# Substitutions in a nanobody designed against a stress-response A/B barrel protein

The target was a stress-response A/B barrel domain-containing protein from Actinomycetota.

Target sequence: MLNHVVLMKFSDPGDAPVARDLLEGLKDRIGQIRELTVGLDTTGSALSYDLCLVTVHESADDLRGYQDHPAHLEVAGWIRPRLAARAVVDHES

Starting nanobody, numbered sequentially rather than by an antibody scheme: QLQLVESGGGLVQAGGSMRLSCAASRNLFGILMGWHRQAPGKQRELVAKIGSRSADYADSVKGRFTISRDNTKNTVYLQMNSLKVEDTAVYYCAARDLITGENYWGQGTQVTVSS

Predicted starting complex, target first:
Amino acid sequence: MLNHVVLMKFSDPGDAPVARDLLEGLKDRIGQIRELTVGLDTTGSALSYDLCLVTVHESADDLRGYQDHPAHLEVAGWIRPRLAARAVVDHES
Amino acid sequence: QLQLVESGGGLVQAGGSMRLSCAASRNLFGILMGWHRQAPGKQRELVAKIGSRSADYADSVKGRFTISRDNTKNTVYLQMNSLKVEDTAVYYCAARDLITGENYWGQGTQVTVSS
């Protein structure tokens, strides 16, 4: 299983809960997602991001299909201009 | 364009229960759904709202009302238990498209709680 881990920091931290709701809506719309979890940061330190997304996929092809899905593109289109920073780790488990 | 149709209102005795329904004209993806109410001579107030998984409630209804959503039926419900005369109002279904920022309202359904 391929784990796609994304950390997001928003220019306006109030956008993080909205992003969580939009991202959580993707699970039932995109068949390439095996698991989807979203967490909001609770510590708020200098190194903290605001939101952690984890998606689990069967393969790299499924990750690509997820990222190219119209529902993902719509959510990503809302999120990207609101981000101050983004980091990604893709790992197998 | 999003159309909302409320149903399930009517007359109920205090202490009783009632379930309101709100059918939407499209799927609820990216939509924040909610219920508002307006009693005679009062301002409209938020009762409950629900996103993809989480719900929030006004303090006056916590523990008595439950909002839920069925994405397969494009429908949101408000289960109202332990009803009080003070809950008497017109109840409006509301939707906010989180991506566009647009807001939509239903026509309202009357709930009357008698003592």
């Amino acid at each position: 299983m391929l784990n796609h881990v994304v950390l997001m920091k928003f220019s306006d931290p109030g956008d993080a809960p909205v992003a969580r709701d939009l991202l959580e809506g993707l699970k039932d719309r995109i068949g390439q997602i095996r698991e989807l979890t979203v967490g909001l940061d609770t510590t708020g330190s200098a190194l903290s991001y605001d939101l952690c997304l984890v998606t689990v996929h069967e393969s790299a092809d499924d990750l690509r299909g997820y990222q190219d899905h119209p529902a993902h593109l719509e959510v990503a289109g809302w999120i990207r201009p609101r981000l101050a920073a983004r980091a990604v780790v893709d790992h197998e488990s | 364009q999003l159309q909302l149709v409320e149903s399930g209102g009517g007359l109920v005795q205090a202490g009783g229960s009632m379930r309101l329904s709100c059918a939407a004209s499209r799927n609820l993806f990216g939509i924040l759904m909610g219920w508002h109410r307006q009693a005679p001579g009062k301002q409209r107030e938020l009762v409950a709202k629900i996103g993809s998984r989480s719900a929030d409630y006004a303090d006056s209804v916590k523990g008595r009302f439950t909002i839920s959503r069925d994405n397969t039926k494009n429908t949101v419900y408000l289960q109202m238990n332990s009803l009080k005369v003070e809950d008497t109002a017109v109840y409006y279904c509301a939707a906010r498209d989180l991506i566009t920022g647009e807001n939509y309202w239903g026509q309202g359904t009357q709930v009357t709680v008698s003592s």

All structures and effects on binding were computed rather than measured, and may be mistaken.

## 1. N27->Y

Once N27->Y was in the sequence, predicted affinity was lower. In the starting design, which served as the template, N27 of CDR1 formed a hydrogen bond with the target's R29. The variant could not be placed reliably on the target, perhaps because a bulky ring was a poor substitute for the short amide.

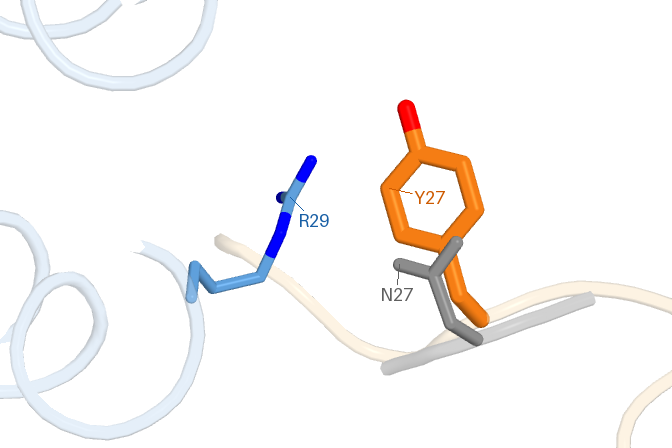
N27->Y, with the old side chain in gray, the new one in orange and the target's R29 in blue. Here and below, any dashes link polar atoms that lie close in one sampled model; some don't hold up in repeat predictions, and the text doesn't count them.

## 2. F29->W and L98->N

The substitutions F29->W and L98->N severely compromised predicted affinity. F29 in CDR1 had rested against target residues G25, L26, R29 and A71, while L98 in CDR3 had met V18, D21 and L22 and made a backbone hydrogen bond to W78. No dependable binding mode remained. Either the larger ring or the polar amide could have disturbed this largely nonpolar packing.

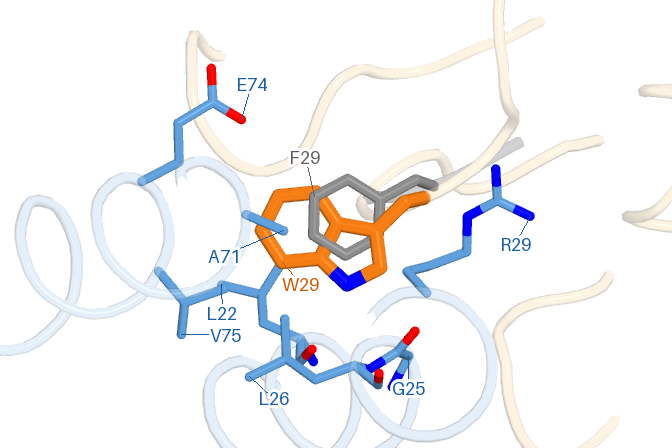
F29->W among target residues L22, G25, L26, R29, A71, E74 and V75.

## 3. F29->N

On the computed evidence, F29->N was a large loss for binding. The phenyl ring had spanned the target's helical surface from G25 and L26 to A71, and without it the nanobody's position became uncertain. A small polar side chain probably could not fill that space or repay the cost of shedding its water.

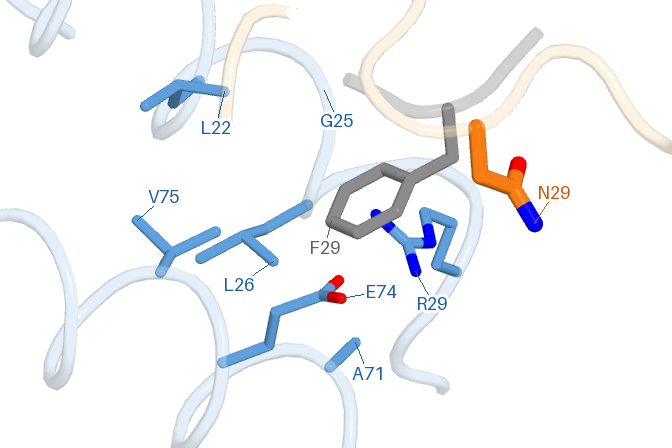
F29->N beside the target surface around G25, L26, R29 and A71.

## 4. L32->Y

With L32->Y in place, modelled affinity fell. L32 in CDR1 had made no consistent contact with the target, and the variant gave no trustworthy complex, so the contacts did not explain the result. An indirect effect on loop shape was one possibility.

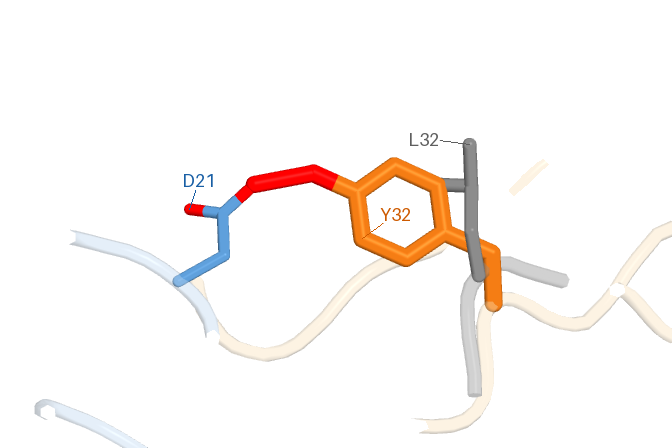
L32->Y, shown with the target's D21.

## 5. F29->S and L98->K

The pair F29->S and L98->K sharply reduced predicted affinity. It replaced both the ring that lay against the target's L26 and A71 and the leucine that met V18 and L22, leaving the bound arrangement unresolved. Serine offered little surface for packing, and lysine brought a charge to a mostly hydrophobic patch, although their effects could not be separated.

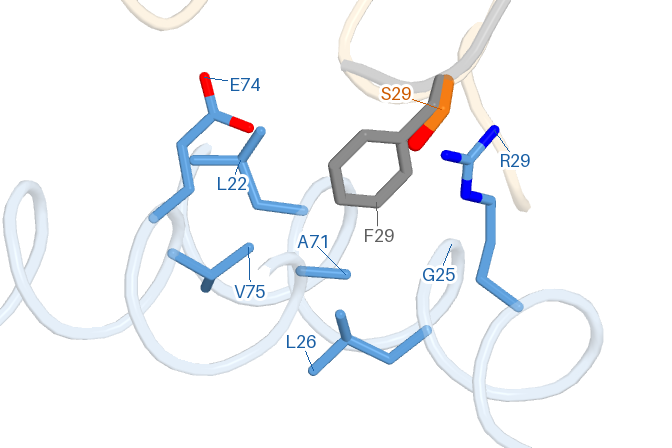
F29->S laid onto the template's pose, near target residues G25, L26, R29 and A71.

## 6. S52->N

Judged by the prediction, S52->N was a loss for binding. S52 in CDR2 had formed backbone-mediated hydrogen bonds with the target's D21 and leaned against E24. No reliable placement emerged for the variant. So close an approach to the helix may have left little room for a side chain larger than serine.

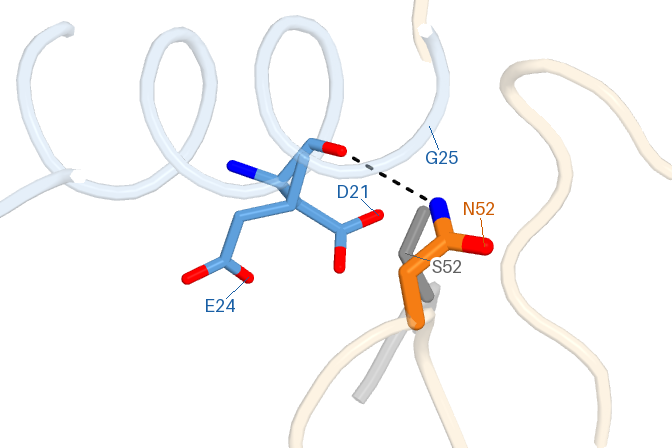
S52->N with target residues D21, E24 and G25.

## 7. G30->S and L98->A

Once G30->S and L98->A were introduced, computed affinity was much lower. G30 in CDR1 had only grazed the target's L22, whereas L98 had packed against V18, D21 and L22. The new complex was poorly defined. Alanine presumably could not reach as far as leucine, but serine may also have restricted a loop that relied on glycine's flexibility.

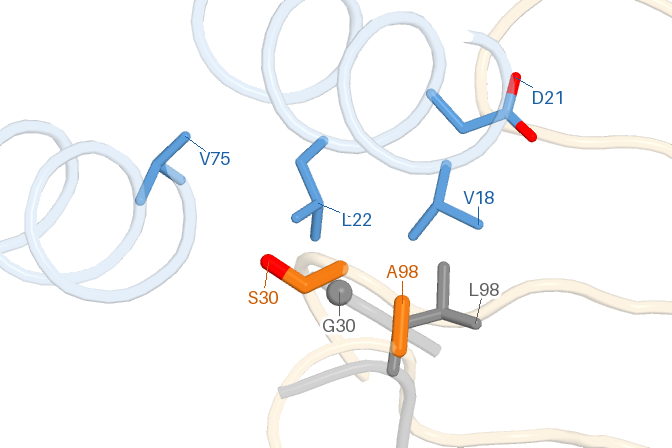
L98->A and G30->S with target residues V18, D21, L22 and V75.

## 8. F29->H

The F29->H substitution greatly weakened predicted binding. Histidine retained a flat ring at the position facing the target's G25, L26, R29 and A71, yet yielded no convincing bound structure. Because its ring is smaller and more polar, the result suggested that the site needed phenylalanine's hydrophobic bulk and that aromaticity alone was insufficient.

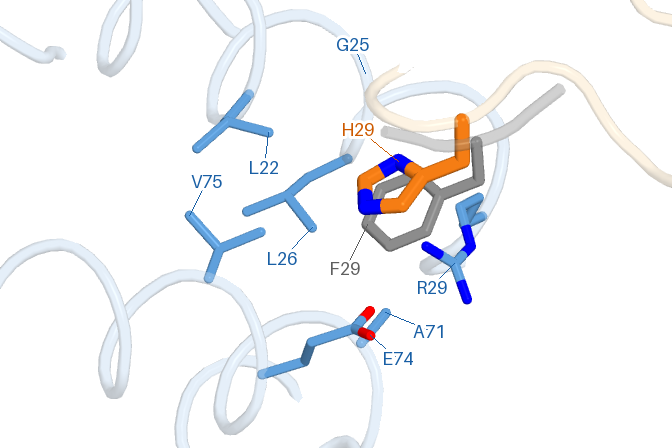
F29->H near target residues G25, L26, R29 and A71.

## 9. G51->A

As modelled, G51->A was a gain for binding, and the variant became the template. G51 in CDR2 had scarcely reached the target's D21, whereas alanine packed against it. Elsewhere, S52 lost a backbone hydrogen bond to D21, and L98 lost its contact with D21 and its backbone hydrogen bond to the target's W78. The added methyl group may have outweighed these losses by filling a small gap or steadying the loop.

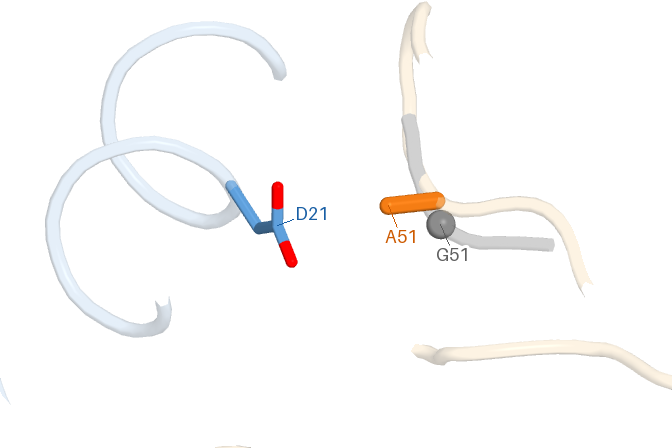
G51->A beside the target's D21.

## 10. F29->H and G30->W

With F29->H and G30->W in the sequence, predicted affinity dropped far below that of the new template. Neither residue could be located with confidence on the target. Histidine had already been a poor replacement for the phenyl ring, and tryptophan may have added crowding where glycine had just brushed the target's L22.

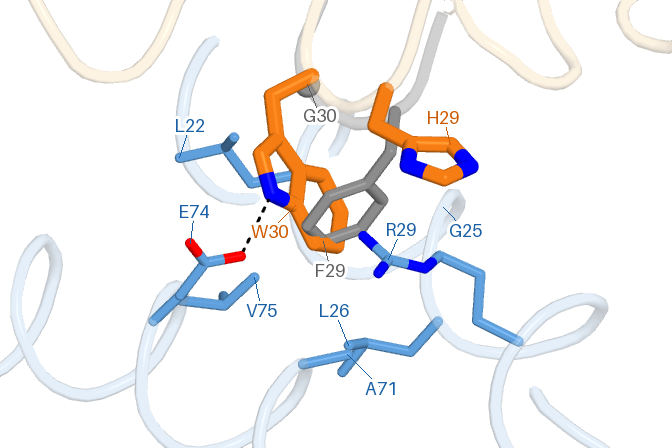
F29->H and G30->W with target residues including L22, G25, L26 and A71.

## 11. F29->H and I99->L

Combining F29->H with I99->L strongly compromised computed affinity. I99 in CDR3 had lain against the target's L22, E74 and W78, adjoining the patch covered by F29, and the variant had no well-defined binding mode. The earlier result for F29->H alone could account for the decline, so this step revealed little about leucine at position 99.

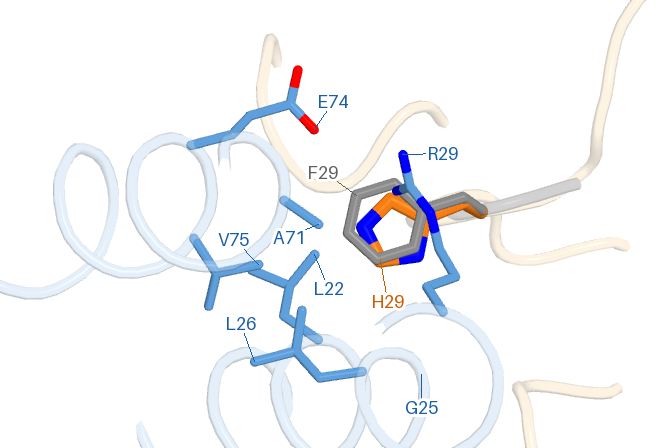
F29->H amid target residues L22, G25, L26, R29, A71, E74 and V75.

## 12. N27->Q

By the calculation, N27->Q was a loss for binding. Glutamine formed a hydrogen bond with the target's R29 just as asparagine had, so the contacts offered no clear explanation. The longer, more flexible side chain may have been costlier to hold in place.

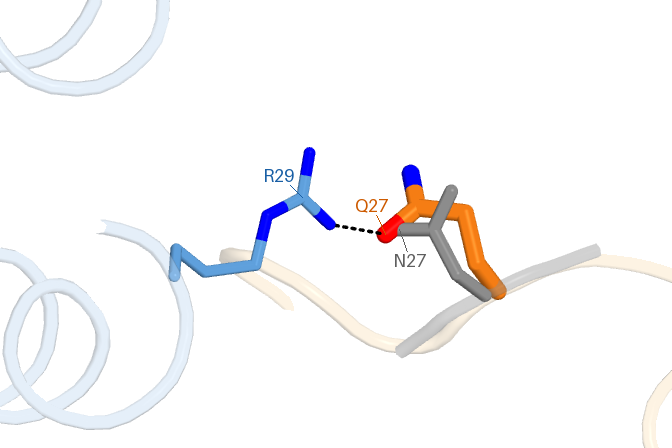
N27->Q beside the target's R29.

## 13. S52->Q and S54->T

Once CDR2 carried S52->Q and S54->T, expected affinity was lower. S52 had touched the target's E24 and, in this template, hydrogen-bonded to the backbone of G25; glutamine packed against both without that bond. Position 54 exchanged faint contacts with the target's R20 and D21 for one with E24, while the nanobody's R53 lost its packing on E24. The larger side chains appeared to have altered how the loop sat on the helix.

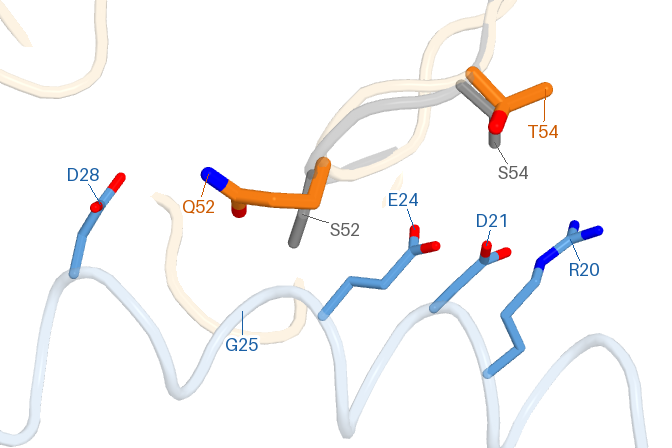
S52->Q and S54->T with target residues R20, D21, E24, G25 and D28.

## 14. L98->F and I99->Y

The substitutions L98->F and I99->Y cut predicted affinity steeply. L98 had covered the target's V18 and L22, and I99 had covered L22, E74 and W78, but the variant found no dependable position. Two adjacent rings may have overcrowded the site, or either residue alone may have fitted poorly.

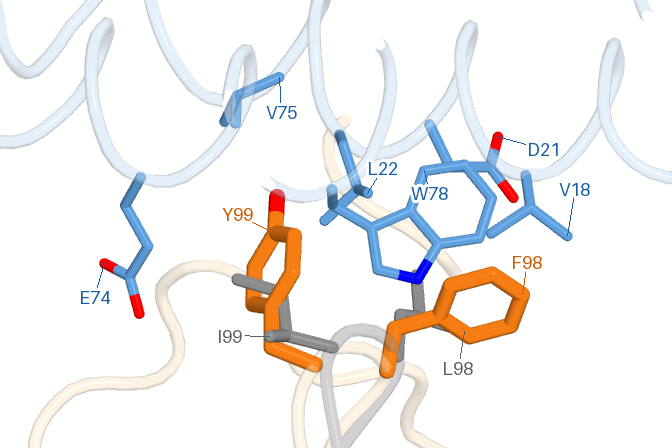
L98->F and I99->Y laid onto the template's pose, with target residues V18, D21, L22, E74, V75 and W78.

## 15. R53->K and I99->L

Taken together, R53->K and I99->L were a predicted gain for binding, and both entered the template. In CDR2, lysine kept arginine's packing on the target's E24 but not its hydrogen bond to the backbone of L36. Leucine retained contact with the target's L22 and W78 while giving up E74. These contacts did not account for the improvement, and neither substitution could be credited separately.

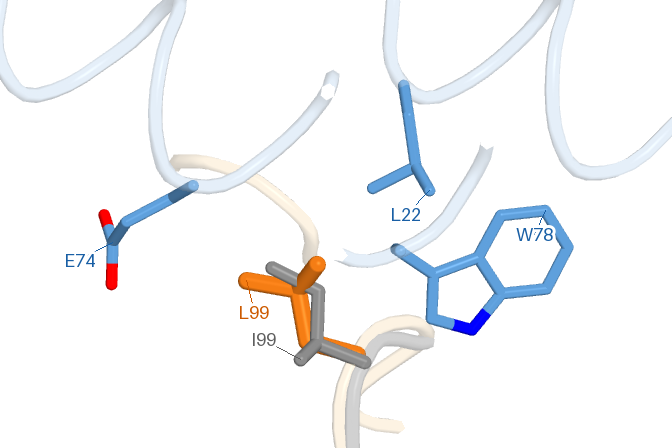
I99->L with target residues L22, E74 and W78.

## 16. F29->P

With F29->P present, modelled affinity was far lower. F29 had still packed against the target's G25, L26, R29 and A71 in the updated template, and its replacement left the complex uncertain. Proline's compact ring probably could not cover that surface, and its constrained backbone may also have distorted CDR1.

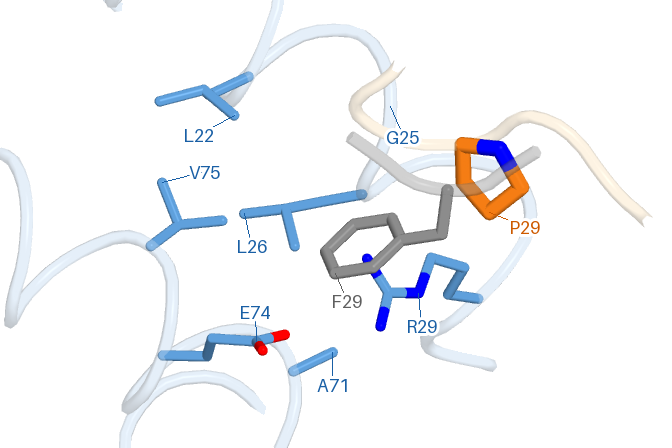
F29->P with the target surface around G25, L26, R29 and A71.

## 17. F29->A and L98->V

The pair F29->A and L98->V severely reduced computed affinity. Both new side chains were nonpolar but shorter than those that had reached the target's L26 and A71 from CDR1, and V18 and L22 from CDR3. No reliable bound arrangement emerged, suggesting that size mattered as well as hydrophobicity at one or both positions.

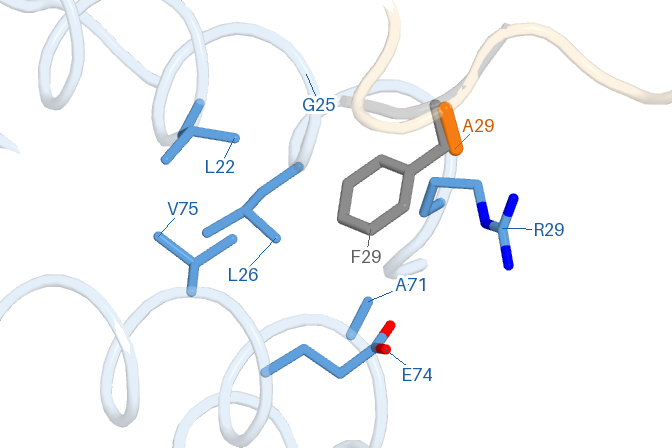
F29->A laid onto the template's pose, near target residues G25, L26, R29 and A71.

## 18. A55->T and L99->F

On the modelled evidence, A55->T with L99->F was a gain for binding, and both were retained. Position 55 in CDR2 made no persistent target contact before or after. Phenylalanine kept leucine's contacts with the target's L22 and W78 and extended to E74 and V75. This broader packing was a plausible cause, although an indirect contribution from threonine could not be excluded.

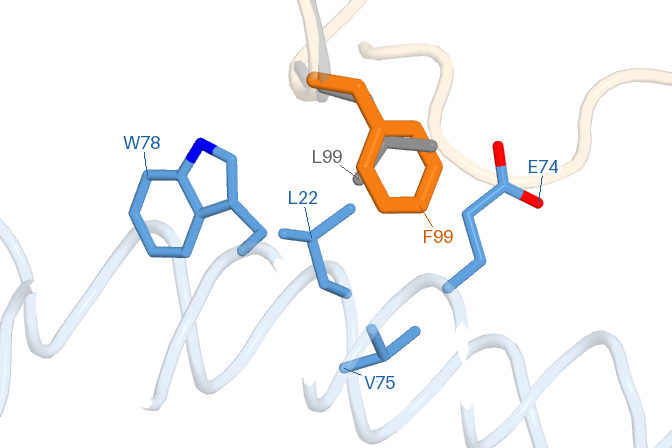
L99->F with target residues L22, E74, V75 and W78.

## The resulting design and the target's preferences

The best variant in the series came from step 18 and differed from the start by G51->A, R53->K, A55->T and I99->F. It was predicted to bind far better than the starting nanobody, with a confidently modelled interface.

Final sequence: QLQLVESGGGLVQAGGSMRLSCAASRNLFGILMGWHRQAPGKQRELVAKIASKSTDYADSVKGRFTISRDNTKNTVYLQMNSLKVEDTAVYYCAARDLFTGENYWGQGTQVTVSS

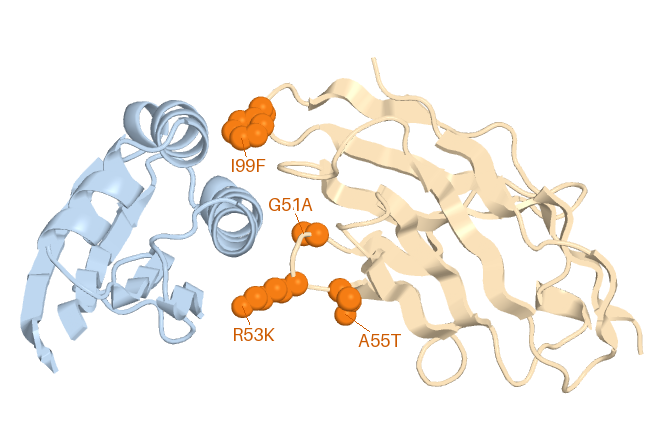
The whole final complex, with the target in pale blue, the nanobody in pale orange and side chains that differ from the start as orange spheres.

The predictions favored hydrophobic coverage of the target's helical face by three nanobody positions. F29 lay against G25, L26, R29, A71 and V75, L98 against V18 and L22, and F99 against L22, E74, V75 and W78. Phenylalanine at 29 was the clearest preference, since every variant lacking it fared far worse. Support for leucine at 98 and a large nonpolar side chain at 99 came only from paired substitutions.

Along the polar edge of the site, the predictions favored mostly small CDR2 residues. A51 packed on the target's D21, S52 met E24 and hydrogen-bonded to the backbone of G25, and S54 hydrogen-bonded to R20 and D21, while the longer K53 rested on E24. Asparagine was preferred to tyrosine or glutamine at nanobody position 27, although it was not among the final design's main contacts.

The predictions argued against polar, small or proline replacements for F29, amide side chains at 52 and tyrosine at 32. With less certainty, they also discouraged replacing L98 or enlarging G30. Overall, close packing by suitably sized side chains appeared to matter more than preserving every hydrogen bond.